Nanobody replacements against a NUDIX hydrolase

The target was a NUDIX hydrolase from an Elusimicrobiota bacterium.

Target sequence: MIKEFSSGGIVIRDDEILLILMKTITGEKVWTFPKGHIENGETQREAALREVFEETGVICEIIDEKEFYISHYFFYRNKKKIEKKVFWYLMKPVKDTGEIQTPQEIEDVKWVSIKESLGLLKYDSDKEMVAKLKEWKSR

Starting nanobody, numbered sequentially along the chain: QVQLQESGGGLVQAGGSLRLSCVASGRTSSFLLSVWFRQAPGKERKFVAAIRDDSTVYAESVKGRFTISRDNAKNTVHLQMNSLKPEDTAVYYCHSLLRGLGRFYWGKGTQVTVSS

The two are predicted to dock like this:
Amino acid sequence: MIKEFSSGGIVIRDDEILLILMKTITGEKVWTFPKGHIENGETQREAALREVFEETGVICEIIDEKEFYISHYFFYRNKKKIEKKVFWYLMKPVKDTGEIQTPQEIEDVKWVSIKESLGLLKYDSDKEMVAKLKEWKSR
Amino acid sequence: QVQLQESGGGLVQAGGSLRLSCVASGRTSSFLLSVWFRQAPGKERKFVAAIRDDSTVYAESVKGRFTISRDNAKNTVHLQMNSLKPEDTAVYYCHSLLRGLGRFYWGKGTQVTVSS
């Protein structure tokens, strides 16, 4: 079993969150949150900030020192079982550059209301993050 | 205390060139991701160029005229600006993510003025 670690961002602006449209291995297009692999010499926070910028063109600040959520799941790649963890950080946008650095992987980038996001998101862990985000906002 | 410092700004005639530099002072840290922004009088800061490793991205308005680069030996990021136009007149800011520090930092900015 192979272990993979990624970091990503939940970028919030008022009642909107930033989502990406990516293509899966089967060619299906799925709305989800920006994330990517933690590279050698990066902290989890640095990887999250970098991946959000590369995939959305948005430069952010992390709101809390601690990760907001941890996704933990399993899948297969090339007939090998992968155990994946994703460390998620709440972020606020500082500046939108309008330029995506990974256009081959990312088909679109969209600000979506937190409410409407549940109709777009496919993965259960993404929906759980939205539920937790709604609780965080109400306090 | 970490601080980014831009240099290389100034007054230049249209069609001329300037080379901006961005260095990190204080604690020694390498650049993970560096971005140049510019701000014209009365306007918001706008993206100019970004570099991560050897990967670069440019705003459409500067493609072919500006080149962003990194000098790892000197821990410095550069913005070579050629074929300058009056529309390039702005304060230019370096905004960089530094290894081990977990956040972006702003520089204080350097003025570029392009006369016609």
């Amino acid at each position: 079993m192979i272990k993979e670690f990624s970091s990503g961002g939940i970028v919030i602006r008022d009642d909107e969150i930033l989502l990406i449209l990516m293509k899966t291995i089967t060619g299906e297009k799925v709305w989800t949150f920006p994330k990517g692999h933690i590279e050698n010499g990066e902290t989890q926070r640095e990887a999250a900030l970098r991946e959000v910028f590369e995939e959305t063109g948005v430069i952010c600040e992390i709101i809390d020192e601690k990760e907001f959520y941890i996704s933990h799941y399993f899948f297969y790649r090339n007939k090998k079982k992968i155990e994946k963890k994703v460390f998620w950080y709440l972020m606020k946008p500082v500046k939108d550059t309008g330029e995506i650095q990974t256009p081959q992987e990312i088909e679109d980038v969209k600000w979506v209301s937190i409410k409407e996001s549940l109709g777009l998101l496919k993965y259960d862990s993404d929906k759980e993050m939205v539920a937790k985000l709604k609780e965080w906002k109400s306090r | 205390q970490v601080q980014l410092q831009e240099s290389g700004g100034g007054l230049v005639q249209a069609g001329g060139s300037l080379r901006l530099s961005c260095v990190a002072s204080g604690r020694t840290s390498s650049f993970l991701l560096s971005v140049w922004f510019r701000q014209a009088p009365g306007k918001e800061r706008k993206f100019v160029a970004a570099i991560r490793d050897d990967s670069t991205v440019y705003a459409e308005s500067v493609k072919g005229r500006f080149t962003i680069s990194r000098d790892n030996a000197k821990n410095t990021v550069h913005l070579q600006m050629n074929s300058l136009k009056p529309e390039d007149t702005a304060v230019y800011y370096c905004h960089s993510l530094l290894r081990g520090l977990g956040r972006f930092y702003w520089g204080k900015g350097t003025q570029v003025t392009v006369s016609s």

All structures and outcomes described here were computed, and none was measured.

The first mutant, Leu97→Trp in CDR3, underperformed the starting design by a wide margin in silico. The leucine had rested against Glu46 and Leu49 on a target helix, and with tryptophan the nanobody could not be placed reliably. The indole was probably too large for that space. The starting design remained the reference.

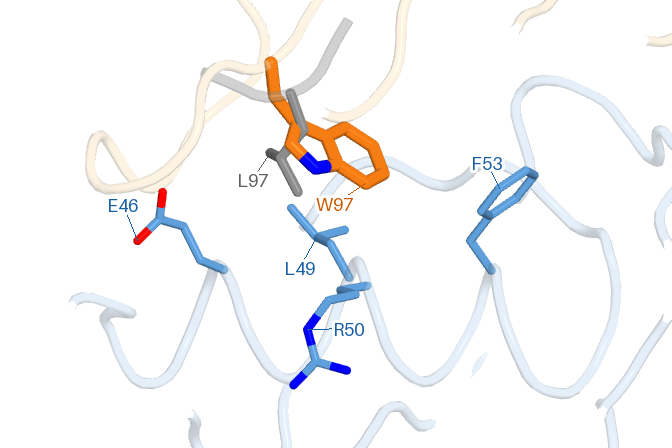
Leu97→Trp, with the old side chain in gray, the new one in orange, and target Glu46, Leu49, Arg50 and Phe53 in blue. Here and below, any dashes link polar atoms that lie close in one sampled model; the discussion ignores those that don't recur across predictions.

Phe104→Lys, also in CDR3, was predicted to be severely damaging. The ring had lain against target Ile59, whereas the mutant had no dependable binding geometry. A flexible, charged side chain was presumably a poor partner for this hydrophobic spot.

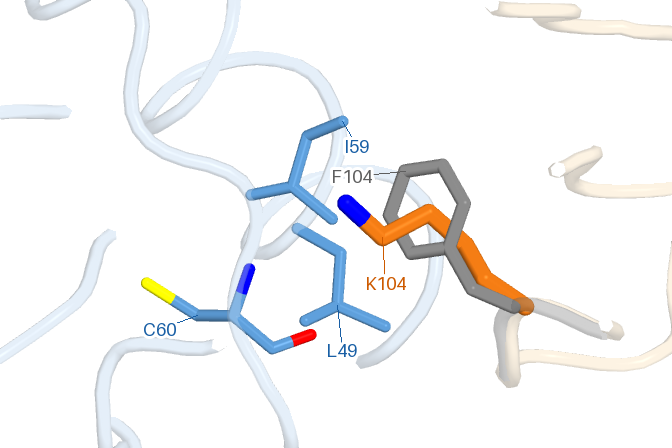
Phe104→Lys, superposed on the earlier design's pose, with target Leu49, Ile59 and Cys60.

With Leu33→Ala in CDR1, predicted affinity was lower. Leu33 had contacted target Phe53, and shortening it left the docking uncertain. A methyl group likely could not reach far enough to cover the aromatic ring.

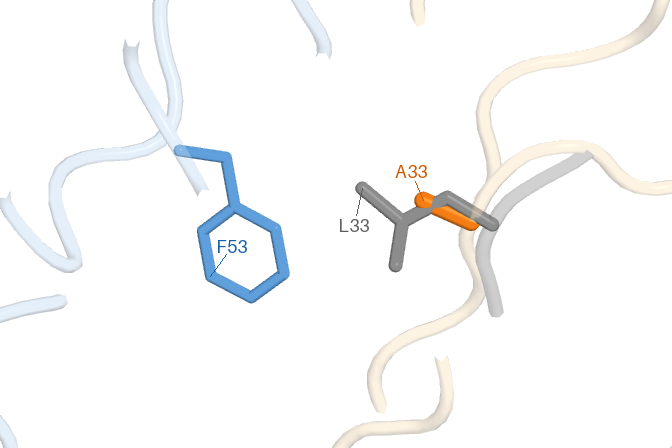
Leu33→Ala with target Phe53.

Leu101→Tyr in CDR3 was predicted to be tolerated, with no clear gain. Both residues hydrogen-bonded to target Glu46 through the backbone, which may be why the side chain mattered little. Binder Arg99 gained a hydrogen bond to the backbone of target Gly41, but the replacement was not kept.

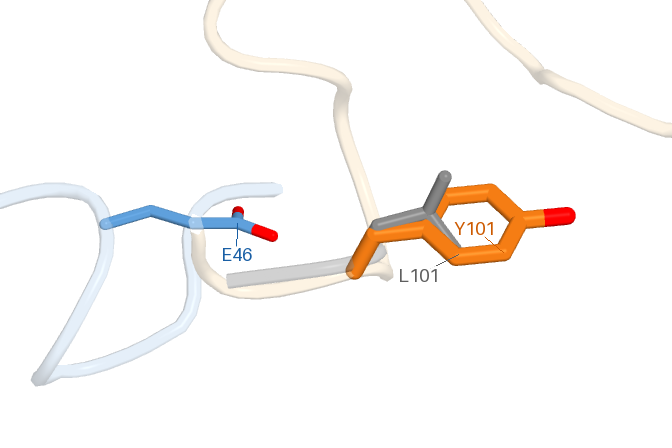
Leu101→Tyr with target Glu46.

Ser55→Arg in CDR2 made the modelled interaction much stronger, and this mutant became the reference. Serine had made no consistent contact, and arginine only grazed target Gln101, too little to explain so large a gain. A positive charge might have suited this glutamate-rich face of the target, but that was conjecture.

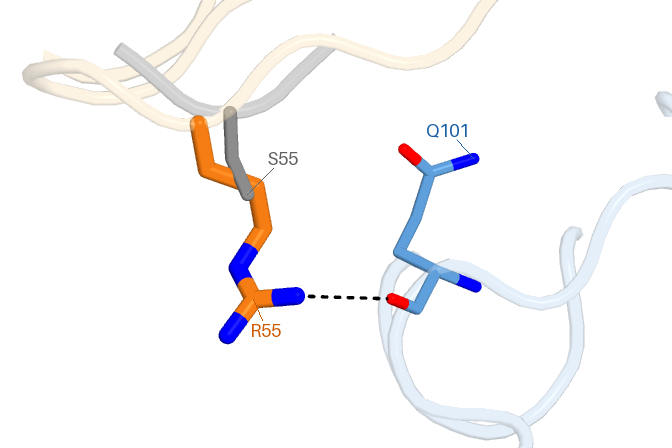
Ser55→Arg with target Gln101.

At the same position, Arg55→His underperformed the new reference in silico. The marginal contact with target Gln101 disappeared, and histidine found no lasting partner. Its shorter, mostly neutral side chain may have given up some long-range attraction in this background, so arginine stayed.

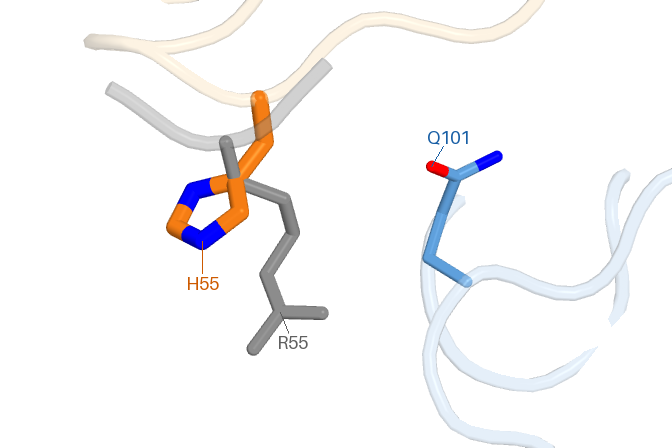
Arg55→His with target Gln101.

Gly102→Met in CDR3 was expected to hurt badly. The glycine backbone had hydrogen-bonded to target Glu46. Methionine instead lay against target Arg45, Ile62 and Glu65 and formed a main-chain hydrogen bond with Ile62, while binder Arg103 gained a salt bridge to target Glu61. Meanwhile binder Leu97 and Leu101 lost their hold on target Glu46, and binder Leu32 left target Glu42. The long side chain seemed to have displaced the loop, and the new contacts did not make up for the old.

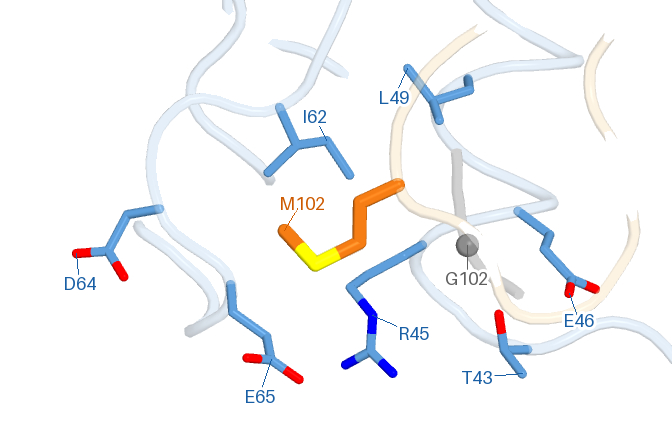
Gly102→Met with target Arg45, Glu46, Ile62 and Glu65 among the residues drawn.

Predicted affinity fell sharply with Phe104→Ile. In the reference, the ring touched both Leu49 and Ile59 of the target, but isoleucine gave no trustworthy complex. Hydrophobicity alone was apparently insufficient, perhaps because a β-branched side chain could not fill the space of a flat ring.

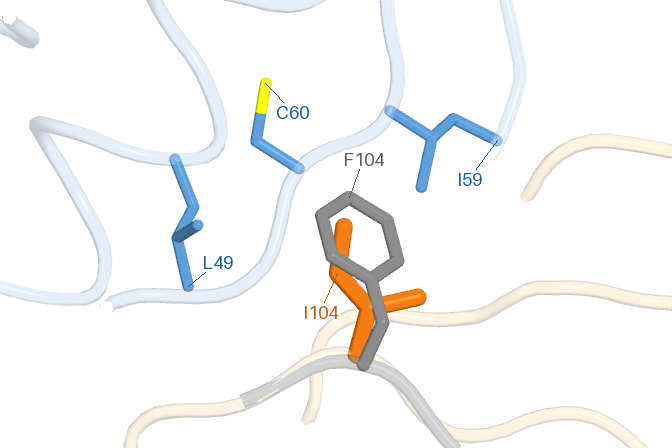
Phe104→Ile with target Leu49, Ile59 and Cys60.

Phe104→Asp made the modelled interaction far weaker. The packing against target Leu49 and Ile59 gave way to an ill-defined arrangement. Aspartate removed the ring and offered a carboxylate, which would be costly to bury against aliphatic side chains.

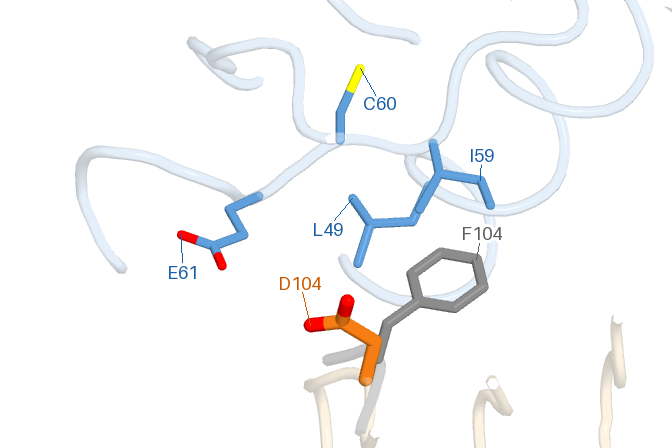
Phe104→Asp with target Leu49, Ile59, Cys60 and Glu61.

Leu97→Tyr was predicted to be highly damaging. Leucine had sat among target Glu46, Leu49 and Arg50, and the tyrosine mutant could not be docked with any certainty. Together with the tryptophan result, this suggested a snug site with no room for a large aromatic group.

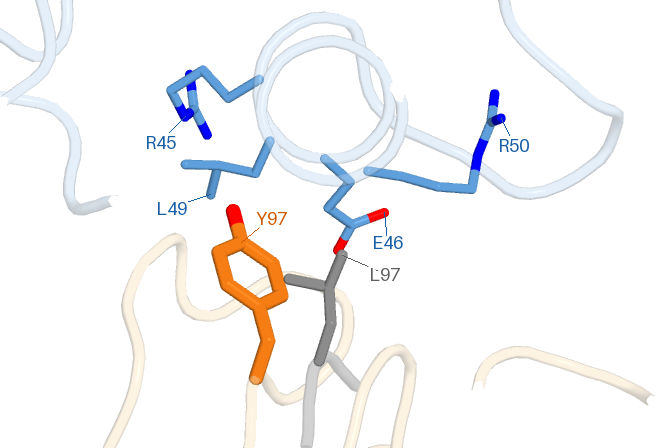
Leu97→Tyr with target Arg45, Glu46, Leu49 and Arg50.

The Phe104→Leu mutant greatly underperformed the reference in silico. No reliable geometry emerged to replace the ring's contacts with target Leu49 and Ile59. Leucine is neither charged nor β-branched, so the simplest reading of all the replacements here was that the site needed the size and shape of phenylalanine.

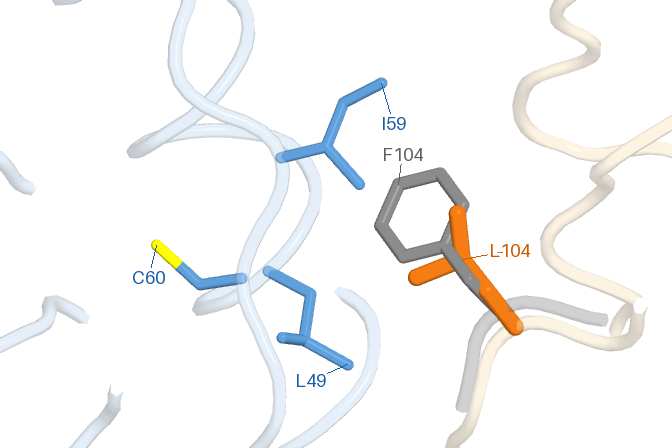
Phe104→Leu with target Leu49, Ile59 and Cys60.

Gly102→Ala was predicted to be advantageous, and it joined Arg55 in the reference. Alanine preserved the backbone hydrogen bond to target Glu46 and added packing against target Arg45, although binder Leu97 lost its contact with target Glu46. Unlike methionine, it seemed small enough to add surface without dislodging the loop, and it may also have stiffened the backbone.

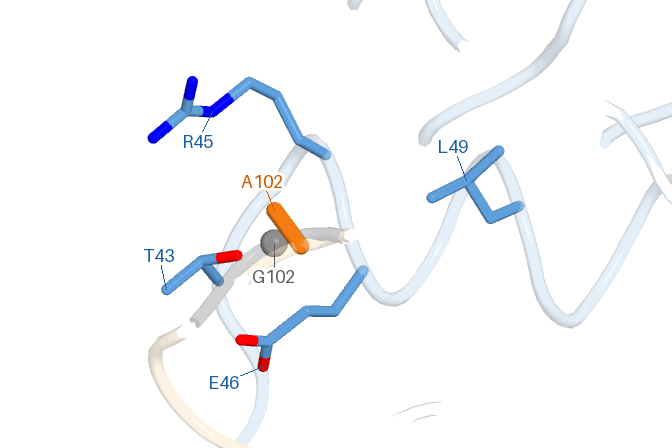
Gly102→Ala with target Thr43, Arg45, Glu46 and Leu49.

With Val57→Ser in CDR2, predicted affinity was higher, and the replacement was carried into the reference. Valine had simply leaned on target Gln101, whereas serine hydrogen-bonded to it. A hydroxyl was plausibly the better match for this polar loop residue. The gain came despite the loss of a salt bridge that binder Arg55 had made to target Glu54 in the preceding reference.

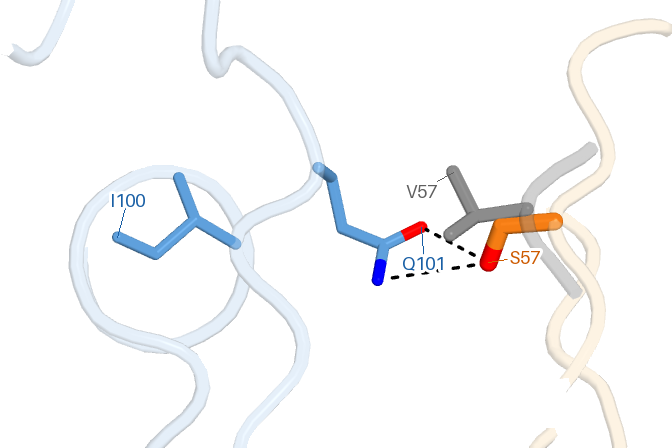
Val57→Ser with target Ile100 and Gln101.

Val35→Ile in CDR1 left the modelled interaction essentially unchanged. Valine had contacted target Phe53, and isoleucine reached target Ile59 as well. There was evidently room for the extra carbon but no clear reward for it, and valine was retained.

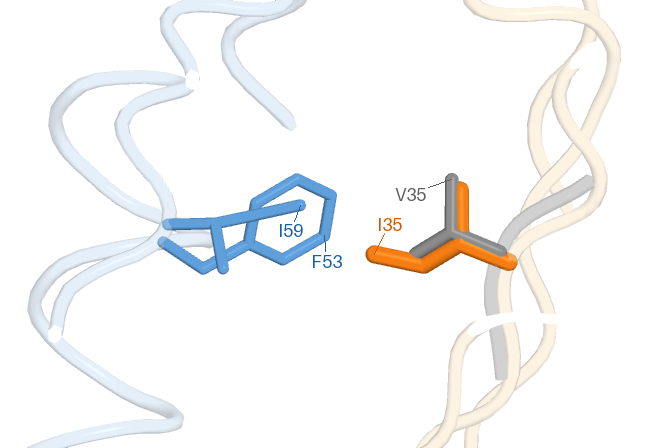
Val35→Ile with target Phe53 and Ile59.

Leu98→Lys in CDR3 was expected to hurt. Both side chains only brushed target Glu46, so the new charge earned no salt bridge. Binder Leu32 and Leu33 also lost their packing against target Arg50, which suggested an indirect effect on the seating of CDR1. Leucine stayed.

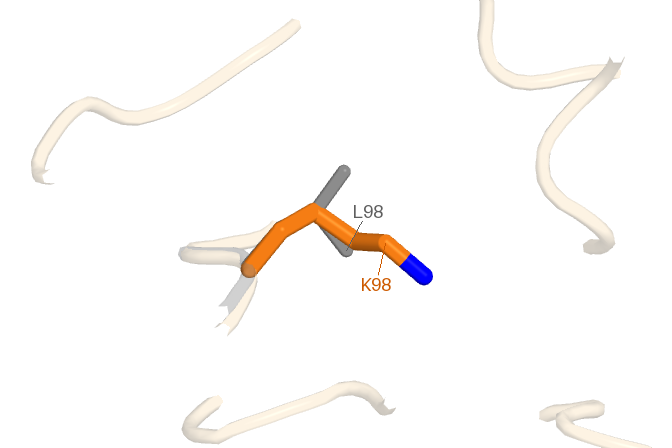
Leu98→Lys, with no target residue near enough to be drawn.

Arg52→Lys in CDR2 performed about as well as the reference in silico and was not adopted. Arginine had formed salt bridges to target Glu39 and Glu54 while lying against the like-charged target Arg50. Lysine kept the Glu39 bridge and the Arg50 contact but lost Glu54. Binder Arg55 then paired with target Glu54, itself approaching target Arg50, and this exchange may have offset the loss.

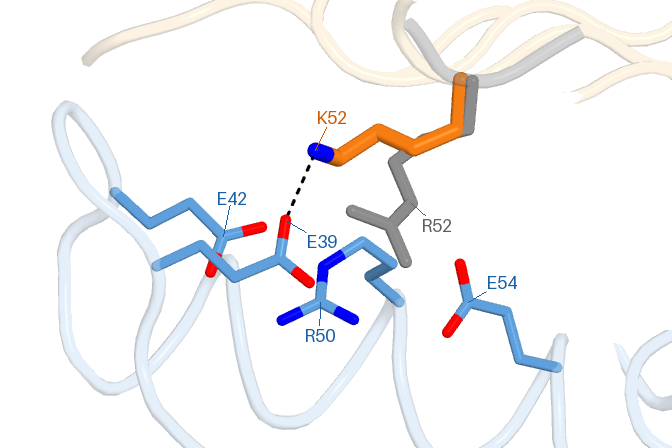
Arg52→Lys with target Glu39, Glu42, Arg50 and Glu54.

Arg55→Asn was predicted to be tolerated, without benefit, and the reference stood. Neither residue held a persistent contact with the target. Whatever arginine had contributed earlier, its charge appeared dispensable once Ser57 and Ala102 were present, and the contacts did not fully explain the preferences at this position.

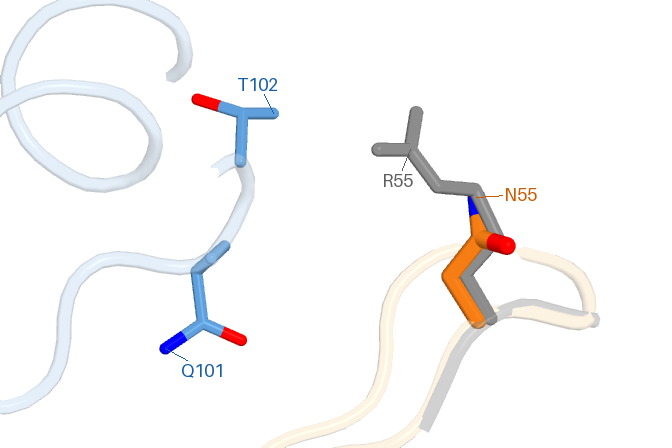
Arg55→Asn with target Gln101 and Thr102.

The best design overall was Ser55→Arg/Val57→Ser/Gly102→Ala. It far outperformed the starting nanobody in silico, and its interface was predicted with confidence.

Final sequence: QVQLQESGGGLVQAGGSLRLSCVASGRTSSFLLSVWFRQAPGKERKFVAAIRDDRTSYAESVKGRFTISRDNAKNTVHLQMNSLKPEDTAVYYCHSLLRGLARFYWGKGTQVTVSS

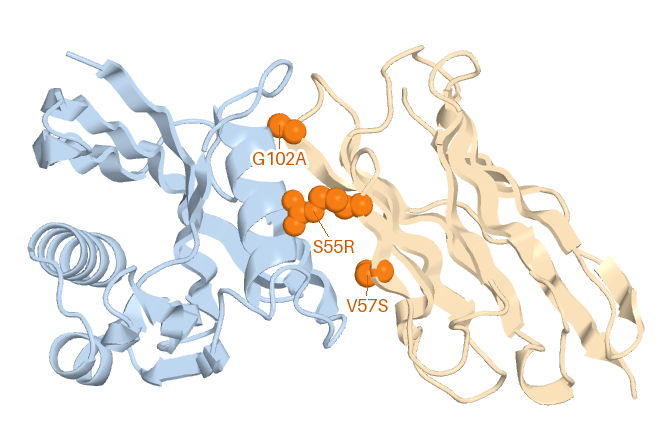
The whole final complex, with the target in pale blue, the binder in pale orange and the side chains changed by Ser55→Arg/Val57→Ser/Gly102→Ala as orange spheres.

Taken together, the predictions favored closely fitted hydrophobic cover for target Leu49, Phe53 and Ile59. On the binder this meant phenylalanine at 104, leucine at 97 and 33, and either valine or isoleucine at 35. They also favored keeping the backbone of binder residues 100 to 102 hydrogen-bonded to target Glu46, with a small side chain at 102, preferably alanine, and either leucine or tyrosine at 101. Binder framework residues Phe37, Glu44, Arg45 and Phe47 met the target stretch from Lys95 to Glu99, but were never varied.

On the polar side, the predictions favored serine at binder position 57 for target Gln101, and accepted either arginine or lysine at 52, facing target Glu39. Arginine at 55 did better than serine or histidine, though asparagine matched it in the final background. The binder changes they disfavored were large aromatics at 97, loss of the ring at 104, truncation at 33, lysine at 98 and a long side chain at 102, even one that brought new contacts.